# Reading a helical interface on S-adenosylmethionine decarboxylase proenzyme

## The starting design and how it sits

The target is S-adenosylmethionine decarboxylase proenzyme from a Gracilibacteria bacterium; the chain shown may be one domain of it. Enzymes of this family supply a building block for polyamine synthesis. The structures and outcomes here are all computed, and no laboratory measurement of binding supports them.

Target sequence: MNGNDYINLKFKNDNISAINKPKGTHILAEFYGIEESFGLTEDYLKEKMSLFVKQANLFELGNIFHSFGENSYTFVICLAESHFTLHSWPEDNYLTLDIFVCDYKKDNKEKAFDLFEKVAKFYNPKHIEKKIIYR

Starting design, a 74-residue minibinder: SLRAEFRALVNRDLALLKQLEAVARRLLEDPDNEADRREYDRLEAQSDATYARMKEVWREMKARRAAGLSDDDQ

The predicted pose of the binder on its target:
């Protein structure tokens, strides 16, 4: 067994792994003290979030919205190779936000931050706990 | 009434958001269209103002409920 075979095997595996592992930006956030116990409708939220997605240069494939009443909801938005979710807890003026944007073919992290900032401005929380994970 | 005003404002902004979507689609196909860019900016300003008014009305409705008052001005 010759040393070039070992070197070539390691190099090939590293190259395949790097090429086949799409990277991305994941923003996990908790919004506290949101004013929006105010009663936005499902249709309004769908249109507003669809506009934010478009303004961030992202592409929405579809969504699922489920209302629990009185502005309590789960909203999951499927993006091209990405996702965007909102969960509202109006009794606590609290909302959770998950954004993942894939770097498919190029670095797309600015799109994730842009979408996050639009959503944060919309809900206008008094405090944000945010974690950013790069894959 | 405040409740009727709030509902009207939500419906107004929903219509504005749908118009923004339509203009945004045209701008994707023709990004240098100055008339569409001006229309987009005009609609966005109207939507922002409508949303701000929605929040004011909602806060007043919430304050009246906390004080045991009706949501109506009557």
């Amino acid at each position: 067994m010759n040393g070039n075979d070992y070197i070539n095997l390691k190099f090939k595996n590293d190259n395949i792994s790097a090429i086949n592992k799409p990277k991305g930006t994941h923003i996990l956030a908790e919004f506290y003290g949101i004013e929006e116990s105010f009663g936005l409708t499902e249709d309004y939220l769908k249109e507003k979030m669809s506009l934010f997605v478009k303004q961030a240069n992202l592409f929405e494939l579809g969504n699922i919205f489920h209302s629990f009443g009185e502005n309590s909801y789960t909203f999951v938005i499927c993006l091209a190779e990405s996702h965007f979710t909102l969960h509202s807890w109006p009794e606590d003026n609290y909302l959770t936000l998950d954004i993942f944007v894939c770097d498919y073919k190029k670095d797309n992290k600015e799109k994730a931050f842009d979408l996050f900032e639009k959503v944060a401005k919309f809900y206008n929380p008094k405090h944000i706990e945010k974690k950013i994970i790069y894959r | 009434s405040l409740r009727a005003e709030f509902r009207a404002l939500v419906n107004r902004d929903l219509a504005l958001l749908k118009q923004l979507e339509a203009v945004a689609r045209r701008l994707l196909e023709d990004p240098d269209n100055e008339a569409d860019r001006r229309e987009y900016d005009r609609l966005e300003a109207q939507s922002d103002a409508t949303y701000a008014r929605m929040k004011e009305v909602w806060r007043e409705m919430k304050a009246r409920r906390a004080a045991g008052l009706s949501d109506d001005d009557q």

In the modelled complex, two binder helices lie against the target. Helix 1 does most of the work. Binder F6 packs on target F38 and G39, and binder V10 on target Y44. Binder D13 hydrogen-bonds to target Y44, while binder L14 and L17 cover target D43, Y44, E47 and K48. Further along, binder K18 lies on target E47, binder L20 on target L51, and binder E21 forms a salt bridge with target K54. Binder R25 and L28, later in the same helix, have no steady target contact.

Helix 2 adds binder Y40, which hydrogen-bonds to target Q55, and binder Y51, M54, K55, W58 and R59, which reach target F122, Y44, F38, S37 and E35.

## Along helix 1, from target F38 to K54

What happens with F to Y at position 6, near the start of helix 1?

Result: This replacement is predicted to be harmless, with binding about as tight as before, and the best design so far stays the starting one. Binder F6 packs on target F38 and G39. Y6 keeps both contacts, and its side chain adds a hydrogen bond to the backbone of F38. Elsewhere, binder R65 gains a salt bridge with target E36. The kept aromatic ring probably matters more here than the added hydroxyl.

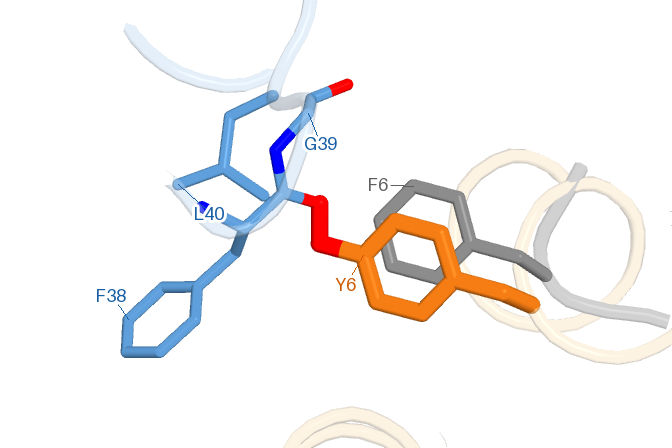
F to Y at position 6, with the old side chain in gray, the new one in orange and target F38, G39 and L40 in blue. Here and below, any dashes link polar atoms that lie close in one sampled model; the description keeps to bonds found in a majority of the models.

What happens when D to S at position 13 and L to F at position 17 are made together?

Result: The double replacement is predicted to bind much more weakly, so it is dropped. Binder D13 had a hydrogen bond to target Y44, and L17 packed on target Y44, E47 and K48. The new side chains have no reliably predicted placement, so their contacts can't be read. Losing an acid and enlarging a greasy side chain may both hurt, but this pair can't separate them.

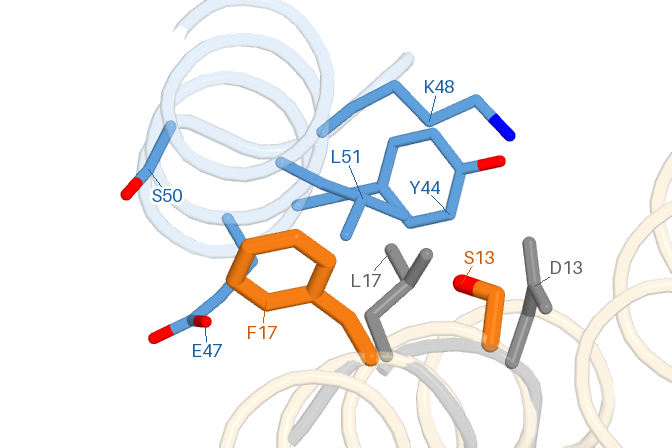
D to S at position 13 and L to F at position 17, laid onto the earlier design's pose, with target Y44, E47, K48, S50 and L51.

What happens with E to I at position 21?

Result: Predicted binding hardly changes, and the best design so far stays as it was. Binder E21 packs on target K54 and forms a salt bridge with it. I21 gives up that charge pairing but packs on target E47, L51 and K54. The wider greasy contact plausibly makes up for the lost charge.

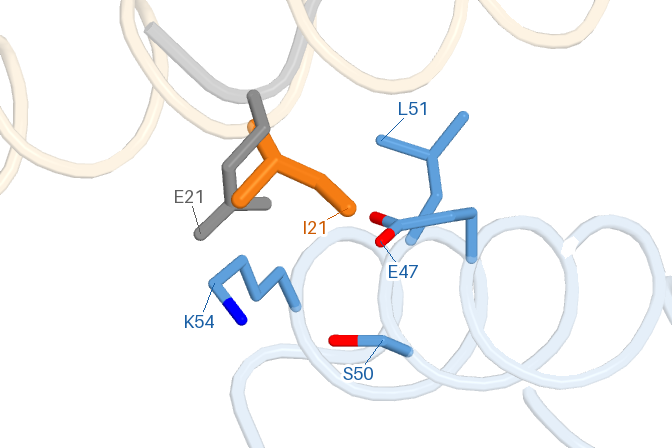
E to I at position 21, with target E47, S50, L51 and K54.

## The face beside target D43 and E47

What happens with L to K at position 14?

Result: This design is predicted to bind more weakly and is not kept. Binder L14 packs on target D43 and E47. Both are acidic, so a lysine might look attractive, yet K14 settles into no dependable position in the model. Charge attraction alone apparently doesn't replace leucine's compact, greasy contact.

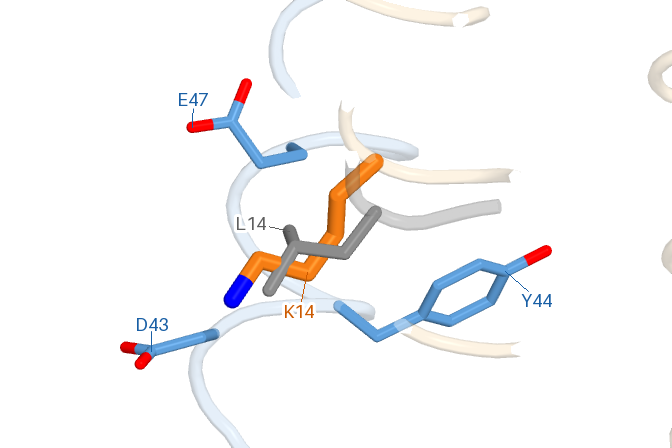
L to K at position 14, with target D43, Y44 and E47.

What happens with L to F at the same position, 14?

Result: The replacement is predicted to destabilize the complex, and the best design so far is unchanged. F14 is greasy, as leucine is, but the model can't place it reliably against target D43 and E47. Its larger size is a likely reason.

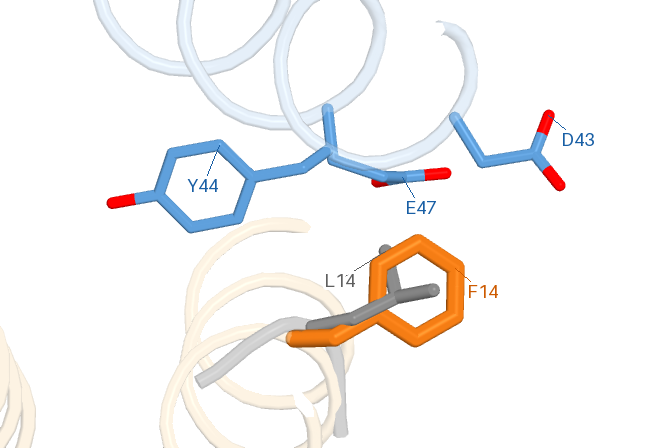
L to F at position 14, with target D43, Y44 and E47.

What happens when L to A at position 14 is joined by L to M at position 20?

Result: Together they are predicted to be harmful, and neither is carried forward. Binder L14 had packed on target D43 and E47, and L20 on target L51; neither new side chain has a trustworthy placement. Alanine's small size could leave a gap, but the change at position 20 may share the blame.

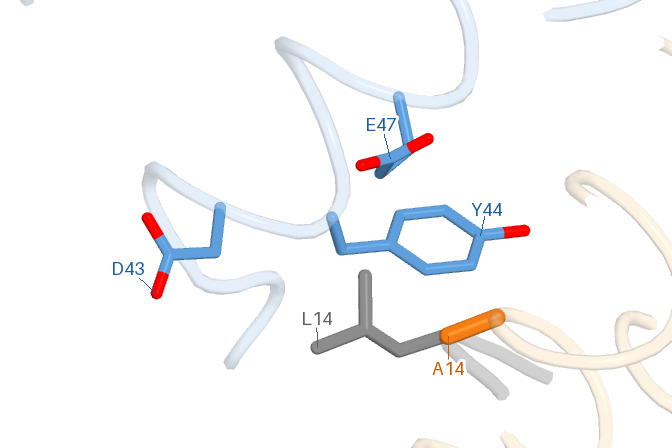
L to A at position 14, with target D43, Y44 and E47.

What happens with K to N at position 18?

Result: Binding is predicted to be weaker, so K18 stays. Binder K18 lies on target E47, its opposite in charge. Asparagine is shorter and neutral, which probably costs it that partner, though its modelled position is too uncertain to confirm this.

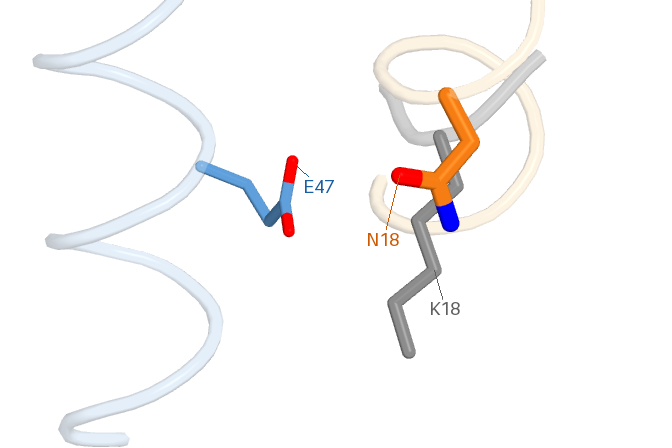
K to N at position 18, with target E47.

## Between target K54 and Y44

What happens with R to E at position 25?

Result: This design is predicted to bind more tightly and becomes the best design so far. Binder R25 had no steady target contact, whereas E25 forms a salt bridge with target K54. Swapping a positive charge for a negative one near a lysine is the likely reason.

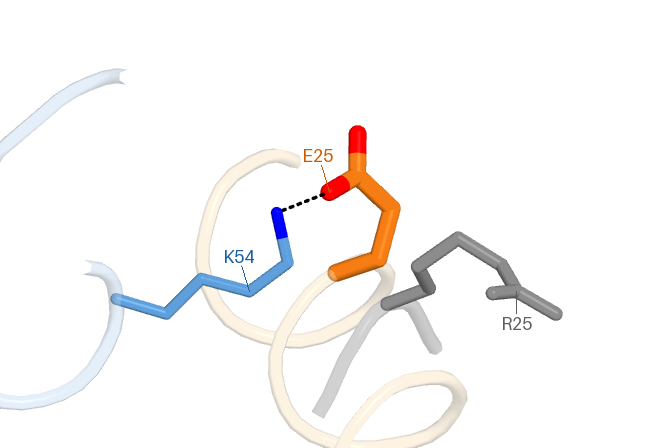
R to E at position 25, with target K54.

What happens with L to Y at position 14, now with E25 in place?

Result: The replacement is predicted to be very harmful, and the E25 design remains the best. Leucine's packing on target D43 and E47 gives way to a tyrosine that the model can't settle. A bulky ring seems ill suited to this spot, and the hydroxyl does not rescue it.

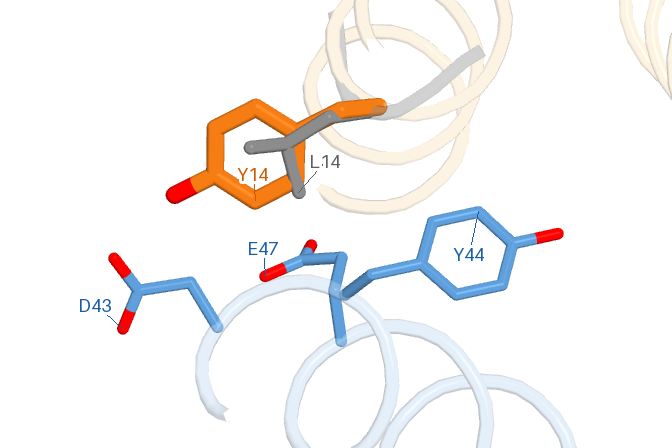
L to Y at position 14, with target D43, Y44 and E47.

What happens with L to V at position 28?

Result: It is predicted to be harmless, and the best design so far stays as it was. Neither L28 nor V28 has a steady target contact, so a small trim in size has little to disturb.

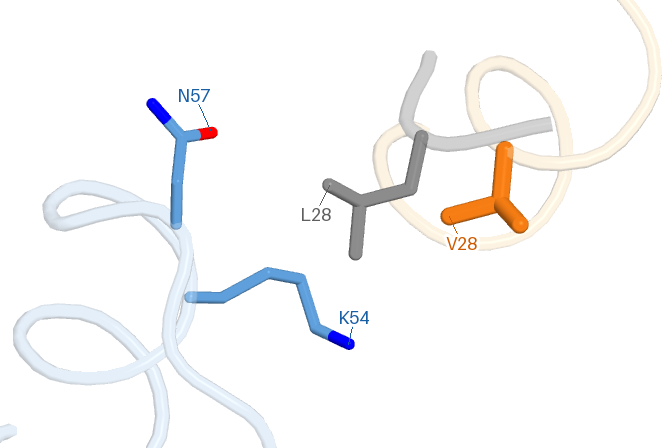
L to V at position 28, with target K54 and N57.

What happens when D to G at position 13 and E to Q at position 21 are made together?

Result: The pair is predicted to bind about as tightly as the best design so far, which is kept. G13 all but loses touch with target Y44, where D13 had a hydrogen bond. Binder E21 was hydrogen-bonded to target S50 but sat close to the like charge of target E47. Q21 hydrogen-bonds to both the side chain and the backbone of E47 and packs on target L51 and K54. A gain at 21 may be offsetting a loss at 13, but the pair can't show it.

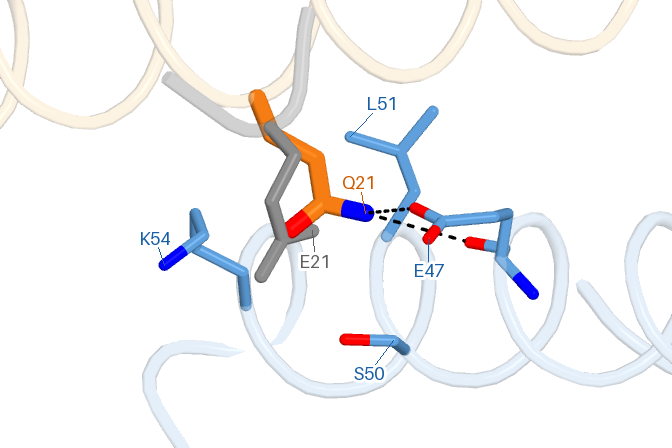
E to Q at position 21, with target E47, S50, L51 and K54.

What happens with V to Q at position 10?

Result: This design is predicted to bind far more tightly, and it becomes the best design so far. Binder V10 made only slight contact with target Y44. The side chain of Q10 hydrogen-bonds to the backbone of target G39 and T41, and it packs on target L40 and Y44. A longer, polar side chain probably suits this loop because it can meet exposed backbone polar groups.

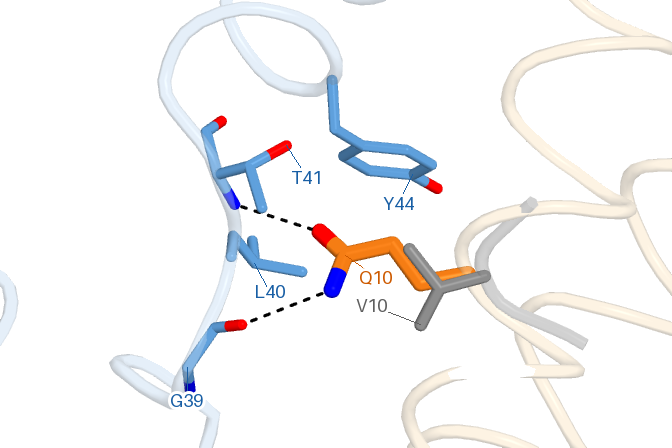
V to Q at position 10, with target G39, L40, T41 and Y44.

## The central stretch, from target D43 to K54

What happens with E to D at position 25, now with Q10 in place?

Result: Predicted binding is essentially unchanged, and E25 is retained. Both acids form a salt bridge with target K54, so the negative charge seems to matter more than the side chain's length.

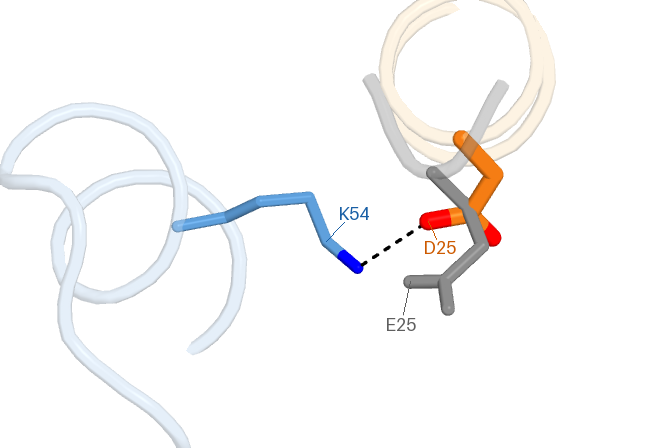
E to D at position 25, with target K54.

What happens with D to N at position 13?

Result: The replacement is predicted to weaken binding greatly and is rejected. Yet N13 keeps both the hydrogen bond to target Y44 and the packing on it. Elsewhere, binder L14 loses its packing on target Y44, binder Y51 loses its hydrogen bond to the backbone of target F122, and binder Y40 gains packing on target Q55. These contacts don't clearly explain so large a drop.

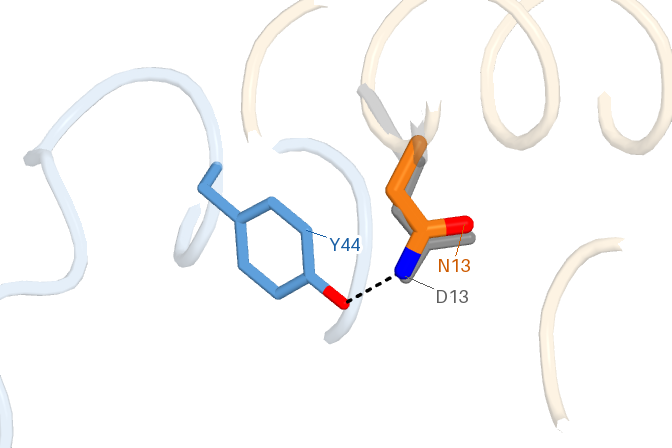
D to N at position 13, with target Y44.

What happens with L to I at position 14?

Result: This design is predicted to hold about as well as the best design so far, which stays in place. I14 keeps the packing on target D43 and Y44 but loses E47. Elsewhere, binder Q10 adds packing on target T41 and L28 on target N57, while the E21 salt bridge with target K54 and the Y51 hydrogen bond to the backbone of target F122 disappear. Isoleucine matches leucine in size and greasiness, which probably explains why it is tolerated.

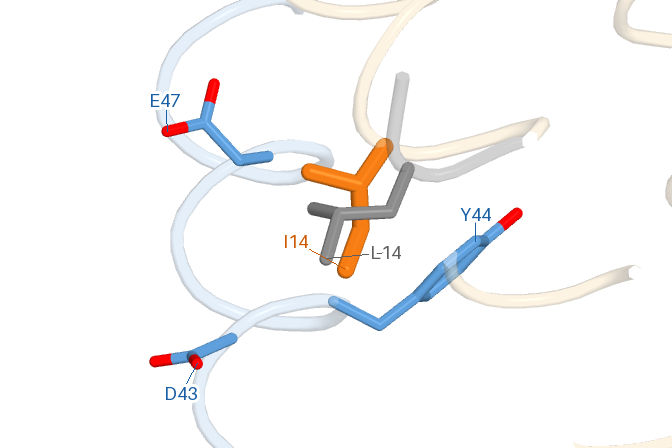
L to I at position 14, with target D43, Y44 and E47.

What happens with L to Q at position 17?

Result: It is predicted to destabilize the complex badly, so L17 stays. Leucine packs on target Y44, E47 and K48; glutamine has no dependable placement there. A polar side chain is probably a poor substitute at a position that works by greasy packing.

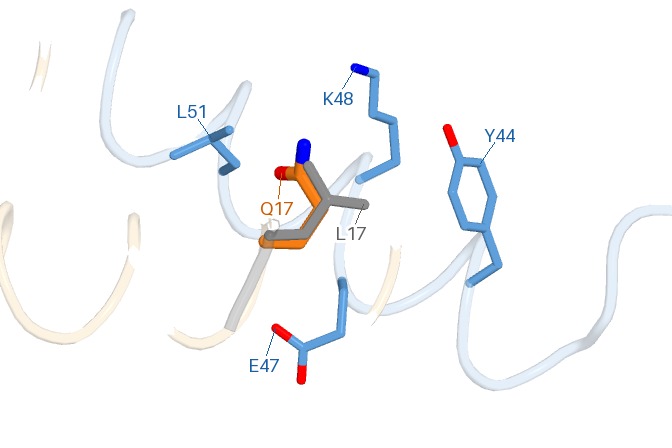
L to Q at position 17, laid onto the earlier design's pose, with target Y44, E47, K48 and L51.

What happens when F to Y at position 6 and E to N at position 21 are made together?

Result: The pair is predicted to bind more tightly and becomes the best design so far. Y6 packs on target G39 but no longer on F38. Binder E21 had a salt bridge with target K54 but lay near the like charge of target E47. N21 hydrogen-bonds to the side chains of E47 and K54 and to the backbone of E47 and L51, and it packs on S50 and L51. Meanwhile, the salt bridge from binder E25 to K54 is lost. Removing a like charge beside E47 may help, but the two replacements weren't separated in this background.

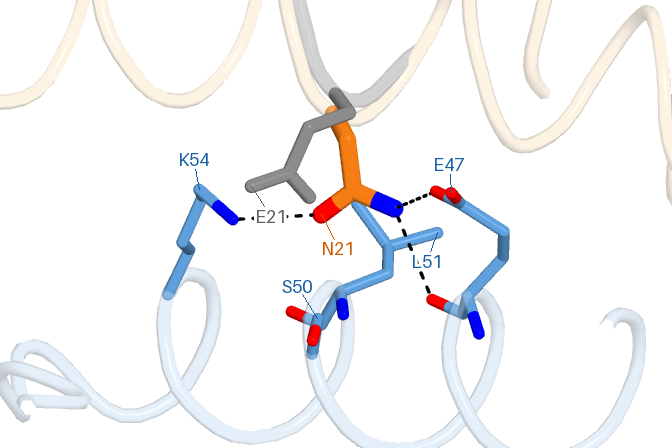
E to N at position 21, with target E47, S50, L51 and K54.

## The finished complex

The overall best is this last design, carrying Y6, Q10, N21 and E25. It is predicted to bind far more tightly than the starting design.

Final design: SLRAEYRALQNRDLALLKQLNAVAERLLEDPDNEADRREYDRLEAQSDATYARMKEVWREMKARRAAGLSDDDQ

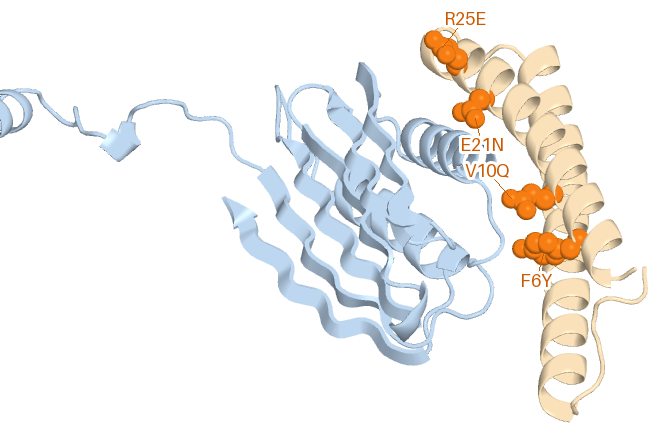
The whole final complex, with the target in pale blue, the binder in pale orange and the side chains that differ from the start as orange spheres.

## What this target wants from a binder

The predictions favor a helix whose middle is greasy and whose flanks are polar or charged. At position 14, leucine or isoleucine suits the surface around target D43 and Y44; lysine, phenylalanine and tyrosine are all predicted to be worse, and alanine was too, though only alongside a change at 20. Position 17 favors leucine over glutamine, and phenylalanine fared badly there in a pair.

Around these, position 10 favors glutamine, which can reach the backbone of target G39 and T41. Position 18 favors lysine over asparagine beside target E47. Position 25 favors an acid near target K54, either glutamate or aspartate. Position 21 is more forgiving: isoleucine is tolerated, and glutamine and asparagine appear in pairs that held level or improved. Position 6 accepts either phenylalanine or tyrosine.

Position 13 calls for caution. Asparagine is predicted to be very harmful there, yet glycine was tolerated in a pair, so keeping aspartate is the safer choice without a clear reason. In helix 2, binder Y40, Y51, M54, W58 and R59 contact the target in the final model, but no replacement tested them. The main things to avoid are bulky rings or charge at 14 and polar side chains at 17.